Our target was carboxymuconolactone decarboxylase from Brevundimonas: MPDAERAGRGAAYMATLDPGLEGALRKGMAPIAPDFADMMVEFGYGEMMSRPGLDPKSRQMVTLGALAALGHPVDQLKGHINGALSVGVTPAEIVEALMQVALYAGFPAATNALRVAKRVFADRGVSPLPATGEL

We started from this nanobody: QVQLQESGGGVVGPGGSLRLACAFSGRTSNIWLMAWFRQTPGEERDFVAAILWSIGKASYGDFVEGRFTITRDNAKNTVNLQMNFLKPEDTADYYCAAFVSGSPDEPSDYWGQGTQVTVSS

Every structure and every change in binding here was computed rather than measured.

The first mutant changed W to I at position 32 in CDR1 and G to M at position 102 in CDR3, numbering straight along the chain. The predicted binding call was a large loss. W32 had rested against the target's Y13 and P56, and G102 had made a backbone hydrogen bond with target P52. The mutant could not be placed reliably, and we kept the starting design as the parent.

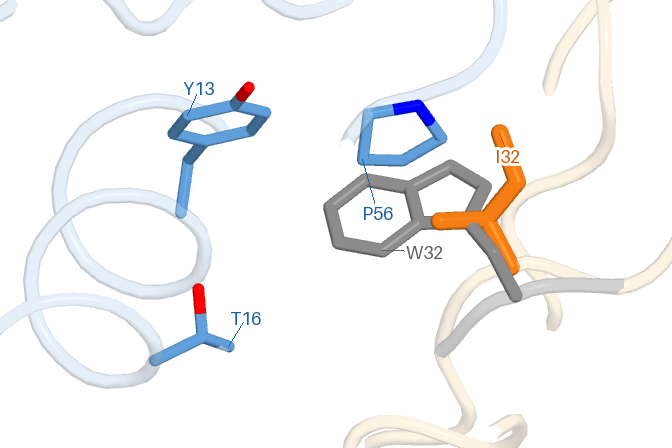
W to I at position 32, overlaid on the parent's pose, with the old side chain gray, the new one orange and target Y13, T16 and P56 blue. The close-ups each come from a single predicted structure, whose polar contacts are dashed; only those that persist from model to model count as bonds in the text.

Next came K to N at position 57 in CDR2 and D to W at 109 in CDR3. Our model suggested that recognition was essentially unaffected. N57, like the lysine, hydrogen-bonded to target S86. Where D109 had grazed target R9, the tryptophan lay against it and bonded to target S50. But other contacts shifted, with W32 leaving target Y13, perhaps offsetting those gains. The parent stayed.

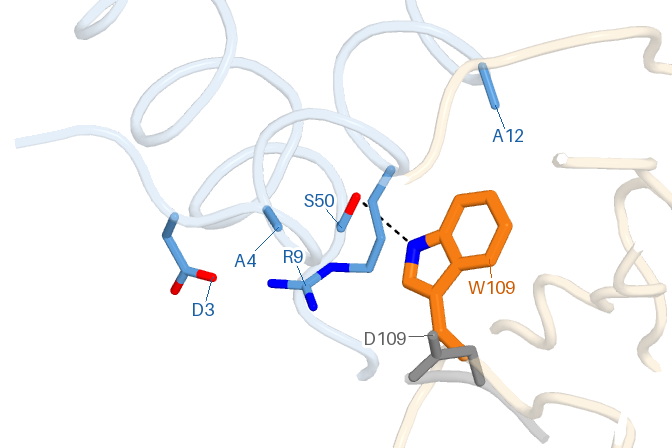
D to W at position 109, with target R9, A12 and S50.

With G to Y at position 102 alone, the nanobody was expected to bind far less tightly than the parent. No dependable pose emerged. Glycine permits a close backbone approach and unusual backbone angles, so a large side chain probably disturbed the loop where it bonded to target P52.

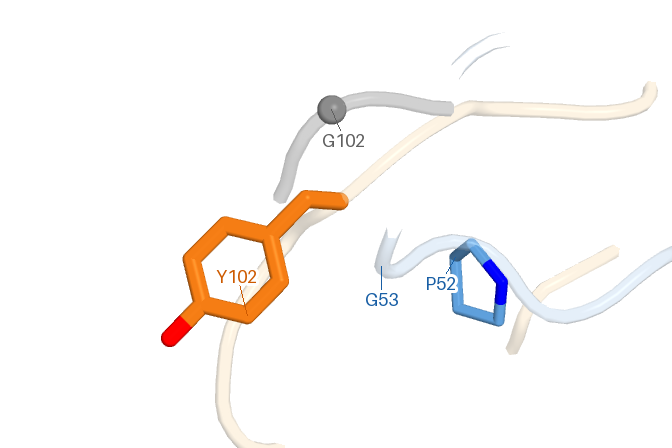
G to Y at position 102, with target P52 and G53.

After S to D at position 29, S to N at 103 and S to L at 108, the modelled interface was plausibly less stable. S29 in CDR1 had no lasting contact, while in CDR3, S103 had bonded backbone to backbone with target P52 and S108 had leaned on that proline. With the new pose uncertain, we could not single out an edit.

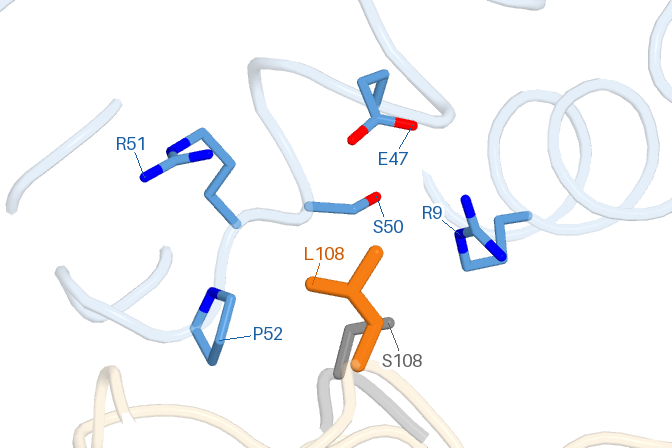
S to L at position 108, with target R9, S50 and P52.

The model suggested that L to T at position 52, with D to E at 109, left affinity far lower. The binder's L52, in CDR2, had touched target T16 and V87. A shorter, more polar threonine may have covered them poorly, while glutamate kept the charge near target R9, but there was no trustworthy pose to check.

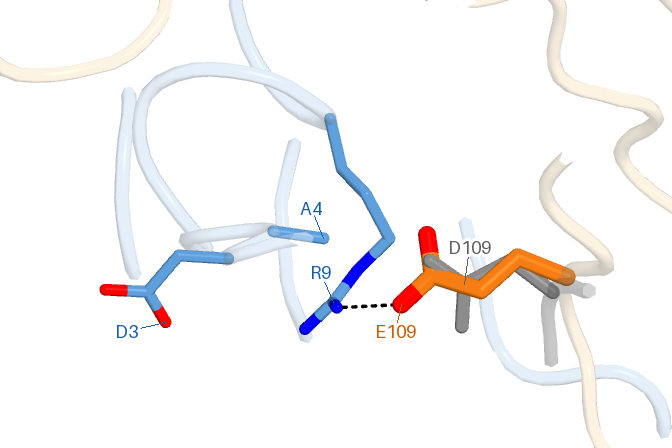
D to E at position 109, with target D3, A4 and R9.

Engineered into the parent, F to I at position 99, P to K at 104 and S to T at 108 loosened predicted binding greatly. In CDR3, F99 had met target R9 and A12, P104 had met target G53, and S108 target P52. Losing the proline may have relaxed the loop, though the mutant's placement was unresolved.

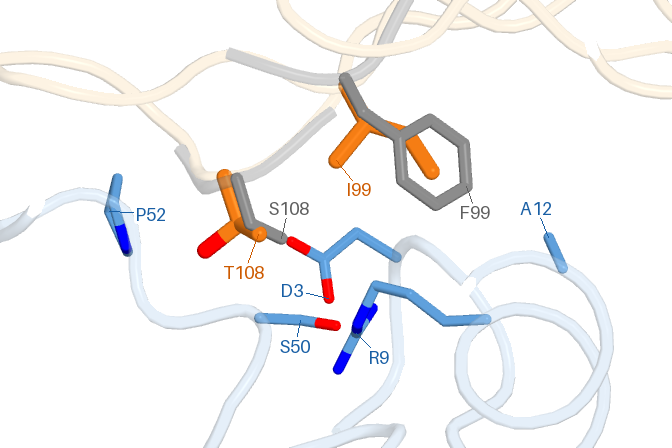
S to T at position 108 and F to I at 99, with target R9, A12 and P52.

For S to N at position 103 with D to S at 109, the computed binding call was a gain. N103 kept the backbone bond to target P52, and S109 settled against target R9, which the aspartate had only brushed. S108 now reached R9 too and bonded to the backbone of target S50, while framework W111 met target E5. A small, neutral residue at 109 perhaps let the loop sit closer, though neither edit was tested alone. This became the parent.

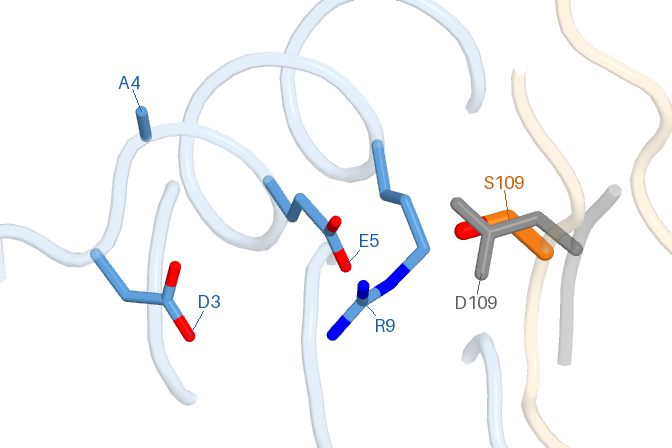
D to S at position 109, with target D3, E5 and R9.

We then tried L to I at position 33 and L to K at 52, which our model suggested severely hindered recognition. L33 in CDR1 had lain against target T16, and L52 against target V87. A charge beside that nonpolar valine could have been costly, but no convincing pose showed it.

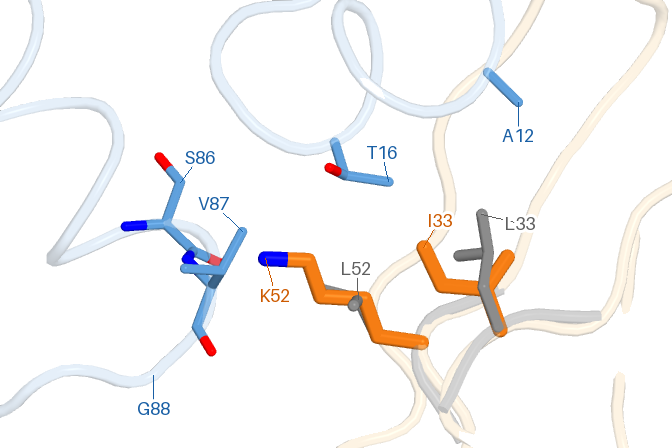
L to I at position 33 and L to K at 52, overlaid on the parent's pose, with target T16 and V87.

The mutant with only W to V at position 32 was expected to bind much less tightly than the parent. It found no settled position on the target. Valine is hydrophobic too, so spanning target Y13 and P56 seemed to take the reach and broad face of tryptophan.

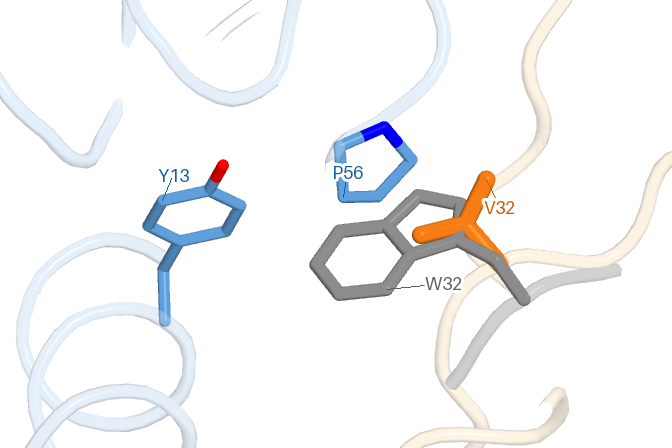
W to V at position 32, with target Y13 and P56.

After L to Y at position 52, N to V at 103 and S to M at 108, the predicted interface was much less stable. The old residues had touched target V87, bonded to target P52 and bonded to target S50, respectively. Methionine lacks serine's hydroxyl, and tyrosine might have crowded V87, but the uncertain pose left the cause open.

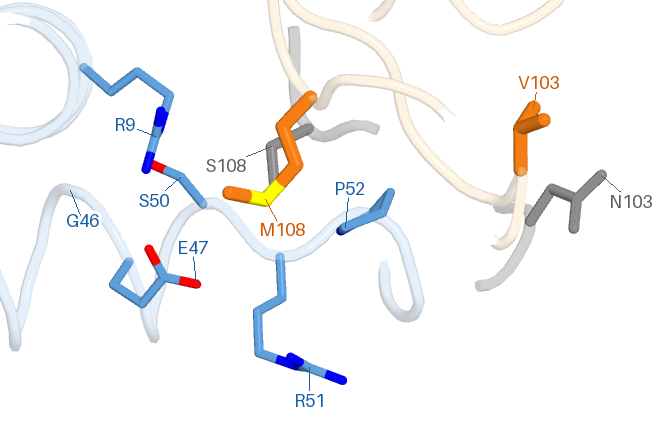
S to M at position 108 and N to V at 103, with target R9, S50 and P52.

The model suggested that L to N at position 33, S to A at 101 and S to A at 108 left affinity far below the parent's. L33 had contacted target T16, S101 target D55, and S108 target R9 and S50. Losing a hydrophobic side chain or either hydroxyl could have mattered, and the new contacts could not be established.

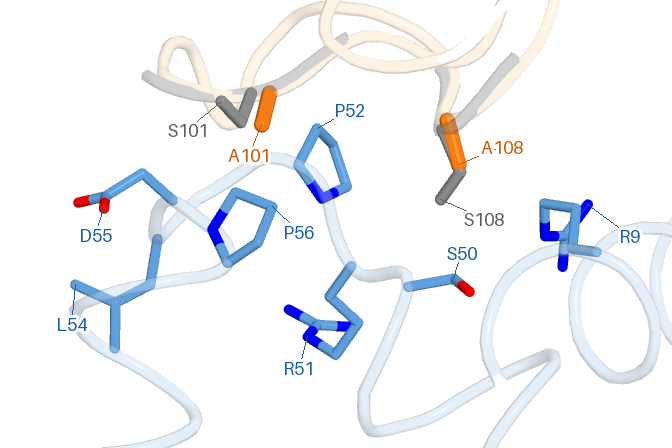
S to A at positions 108 and 101, with target R9, S50 and D55.

Built into the parent, W to T at position 32 and E to M at 106 sharply loosened predicted binding, leaving no reliable pose. E106 in CDR3 had only skimmed target P52. Given the valine result, taking the tryptophan away from target Y13 and P56 was the likelier cause.

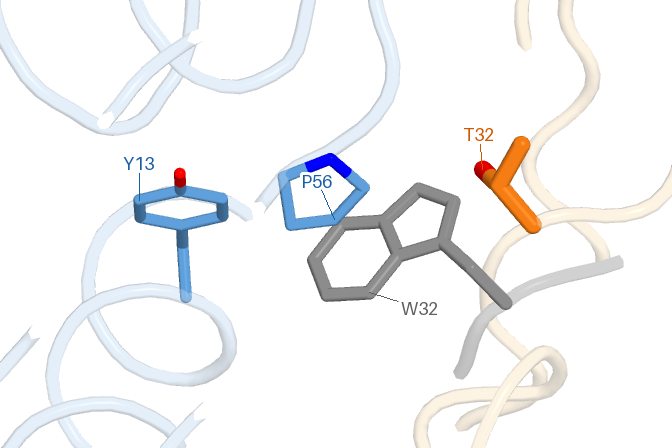
W to T at position 32, with target Y13 and P56.

For F to L at position 99 by itself, the predicted binding call was a gain. Phenylalanine had touched target R9 and A12. Leucine kept only R9, but the binder's S109 gained a hydrogen bond to that arginine. The smaller side chain may have given R9 room to engage the serine. We carried this mutant forward as the parent.

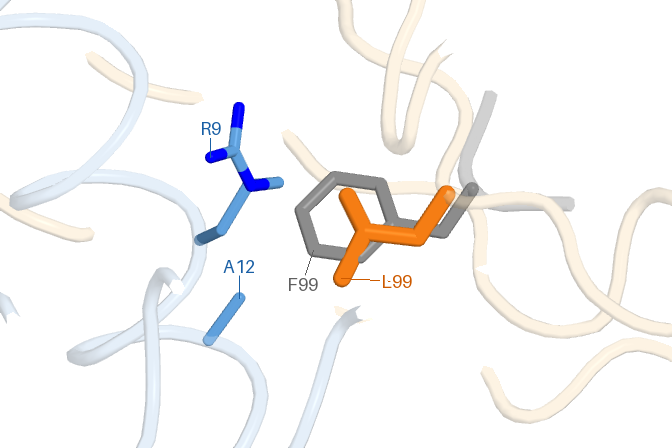
F to L at position 99, with target R9 and A12.

Our model suggested that S to D at position 54, K to R at 57 and S to P at 108 enhanced recognition. Position 54 in CDR2 made no persistent contact before or after. R57 lay against target S86 without the lysine's hydrogen bond, still near the positive target R124. P108 stayed against target R9 and S50 but gave up the bond to S50. These contacts did not explain the gain, although proline may have stiffened the loop usefully. All three edits entered the parent.

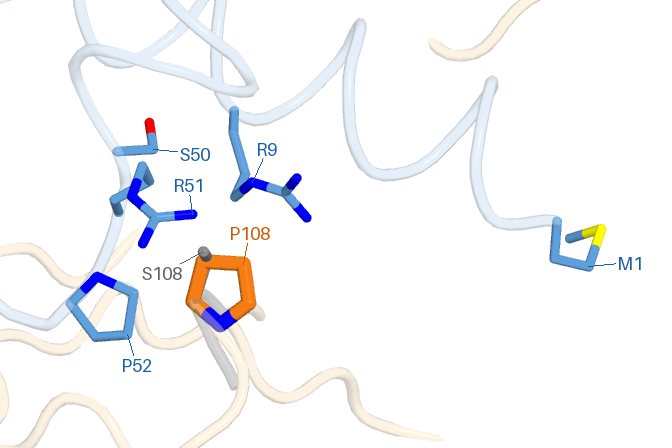
S to P at position 108, with target R9, S50 and P52.

With L to I at position 33, N to G at 103 and P to K at 108, the nanobody was expected to bind far less tightly than the parent. K108 formed a salt bridge with target E47 but brought positive charge close to target R9. I33 kept target T16 and lost A12. G103 held the backbone bond to target P52, yet neighbouring P104 left target G53. Repulsion and a floppier loop could have outweighed the salt bridge.

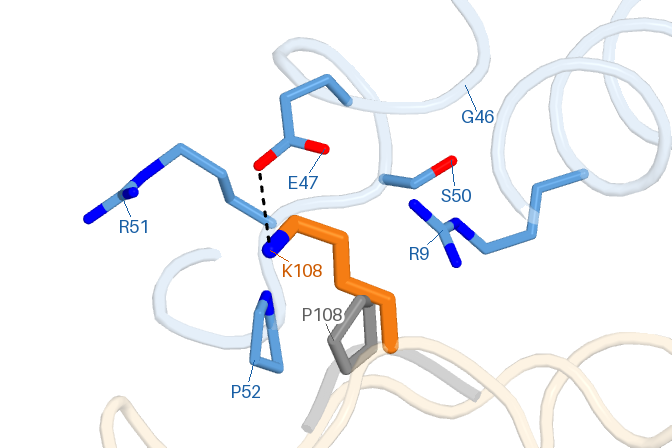
P to K at position 108, with target R9, E47, S50 and R51.

After S to A at position 59 and E to I at 106, the modelled interface was plausibly as stable as before. In CDR2, A59 still touched target A15 but lost serine's bond to its backbone. I106 made fuller contact with target P52, while P108 slipped off target S50. The changes may have cancelled, and we kept the parent.

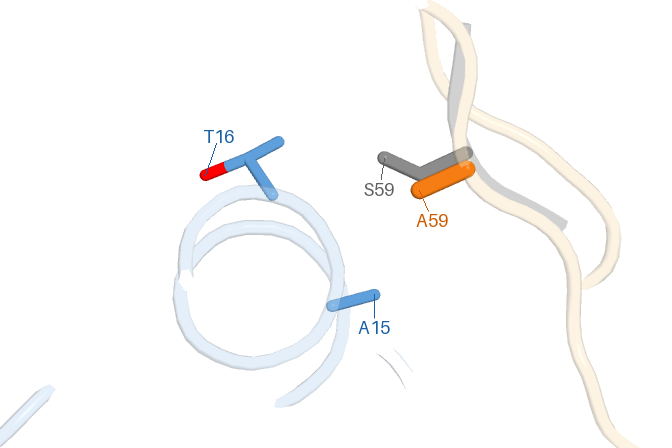
S to A at position 59, with target A15 and T16.

The model suggested that R to L at position 57, with P to I at 107, left affinity lower than before. Leucine removed the like charge near target R124 but scarcely reached target S86. Position 107 in CDR3 only grazed target P52 either way, and P108 lost target S50. Any relief of repulsion was apparently too little to compensate.

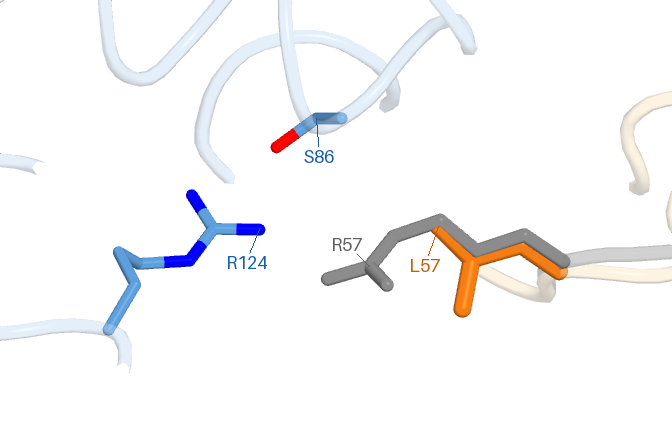
R to L at position 57, with target S86 and R124.

Introduced alone into the parent, S to Y at position 109 greatly loosened predicted binding. Tyrosine still touched target R9, but the hydrogen bond was gone. L99, P108 and W111 also lost contact with target R9, S50 and E5, respectively. The ring probably pushed the loop away. Tryptophan had been tolerated here, but as a replacement for aspartate, before the serine's contacts had formed.

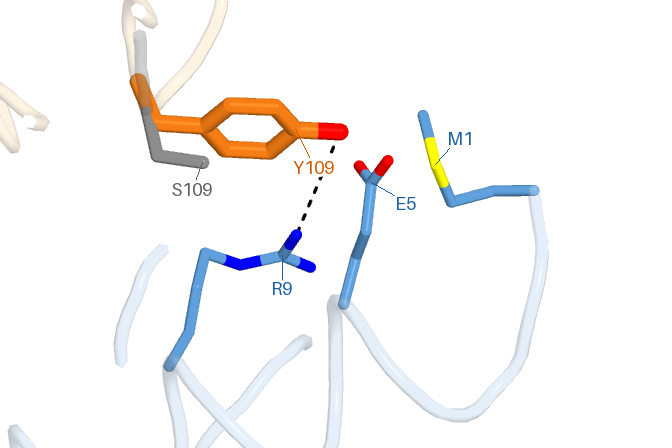
S to Y at position 109, with target M1, E5 and R9.

The best design, predicted to bind far better than the start, therefore carried S to D at position 54, K to R at 57, F to L at 99, S to N at 103, S to P at 108 and D to S at 109: QVQLQESGGGVVGPGGSLRLACAFSGRTSNIWLMAWFRQTPGEERDFVAAILWDIGRASYGDFVEGRFTITRDNAKNTVNLQMNFLKPEDTADYYCAALVSGNPDEPPSYWGQGTQVTVSS

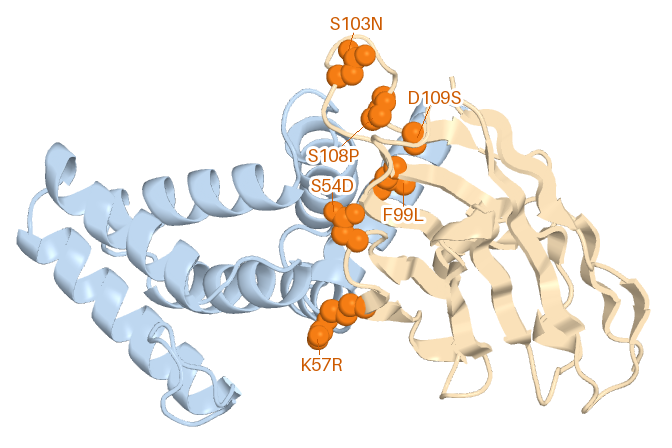
The final complex, with the target pale blue, the binder pale orange and side chains that differ from the start as orange spheres.

So what did this target want? Around its R9, the predictions favored a compact CDR3, with leucine at 99, a small hydrogen-bonding serine at 109 and, less certainly, proline at 108. Against its P52, they favored backbone hydrogen bonds from positions 102 and 103, with glycine at 102. Across its Y13 and P56, they favored the broad ring of W32. The binder's hydrophobic L33, F37, F47 and W111 covered the target's helical residues from E5 to T16, with S59 bonding to target A15 and a polar residue at 57 meeting target S86.

The clearest things to avoid were shrinking W32, putting a bulky ring at 102 and exchanging S109 for one. Every mutant that replaced the binder's L33 or L52 also fared far worse in the predictions, as did the one with lysine at 108, though those edits never came alone.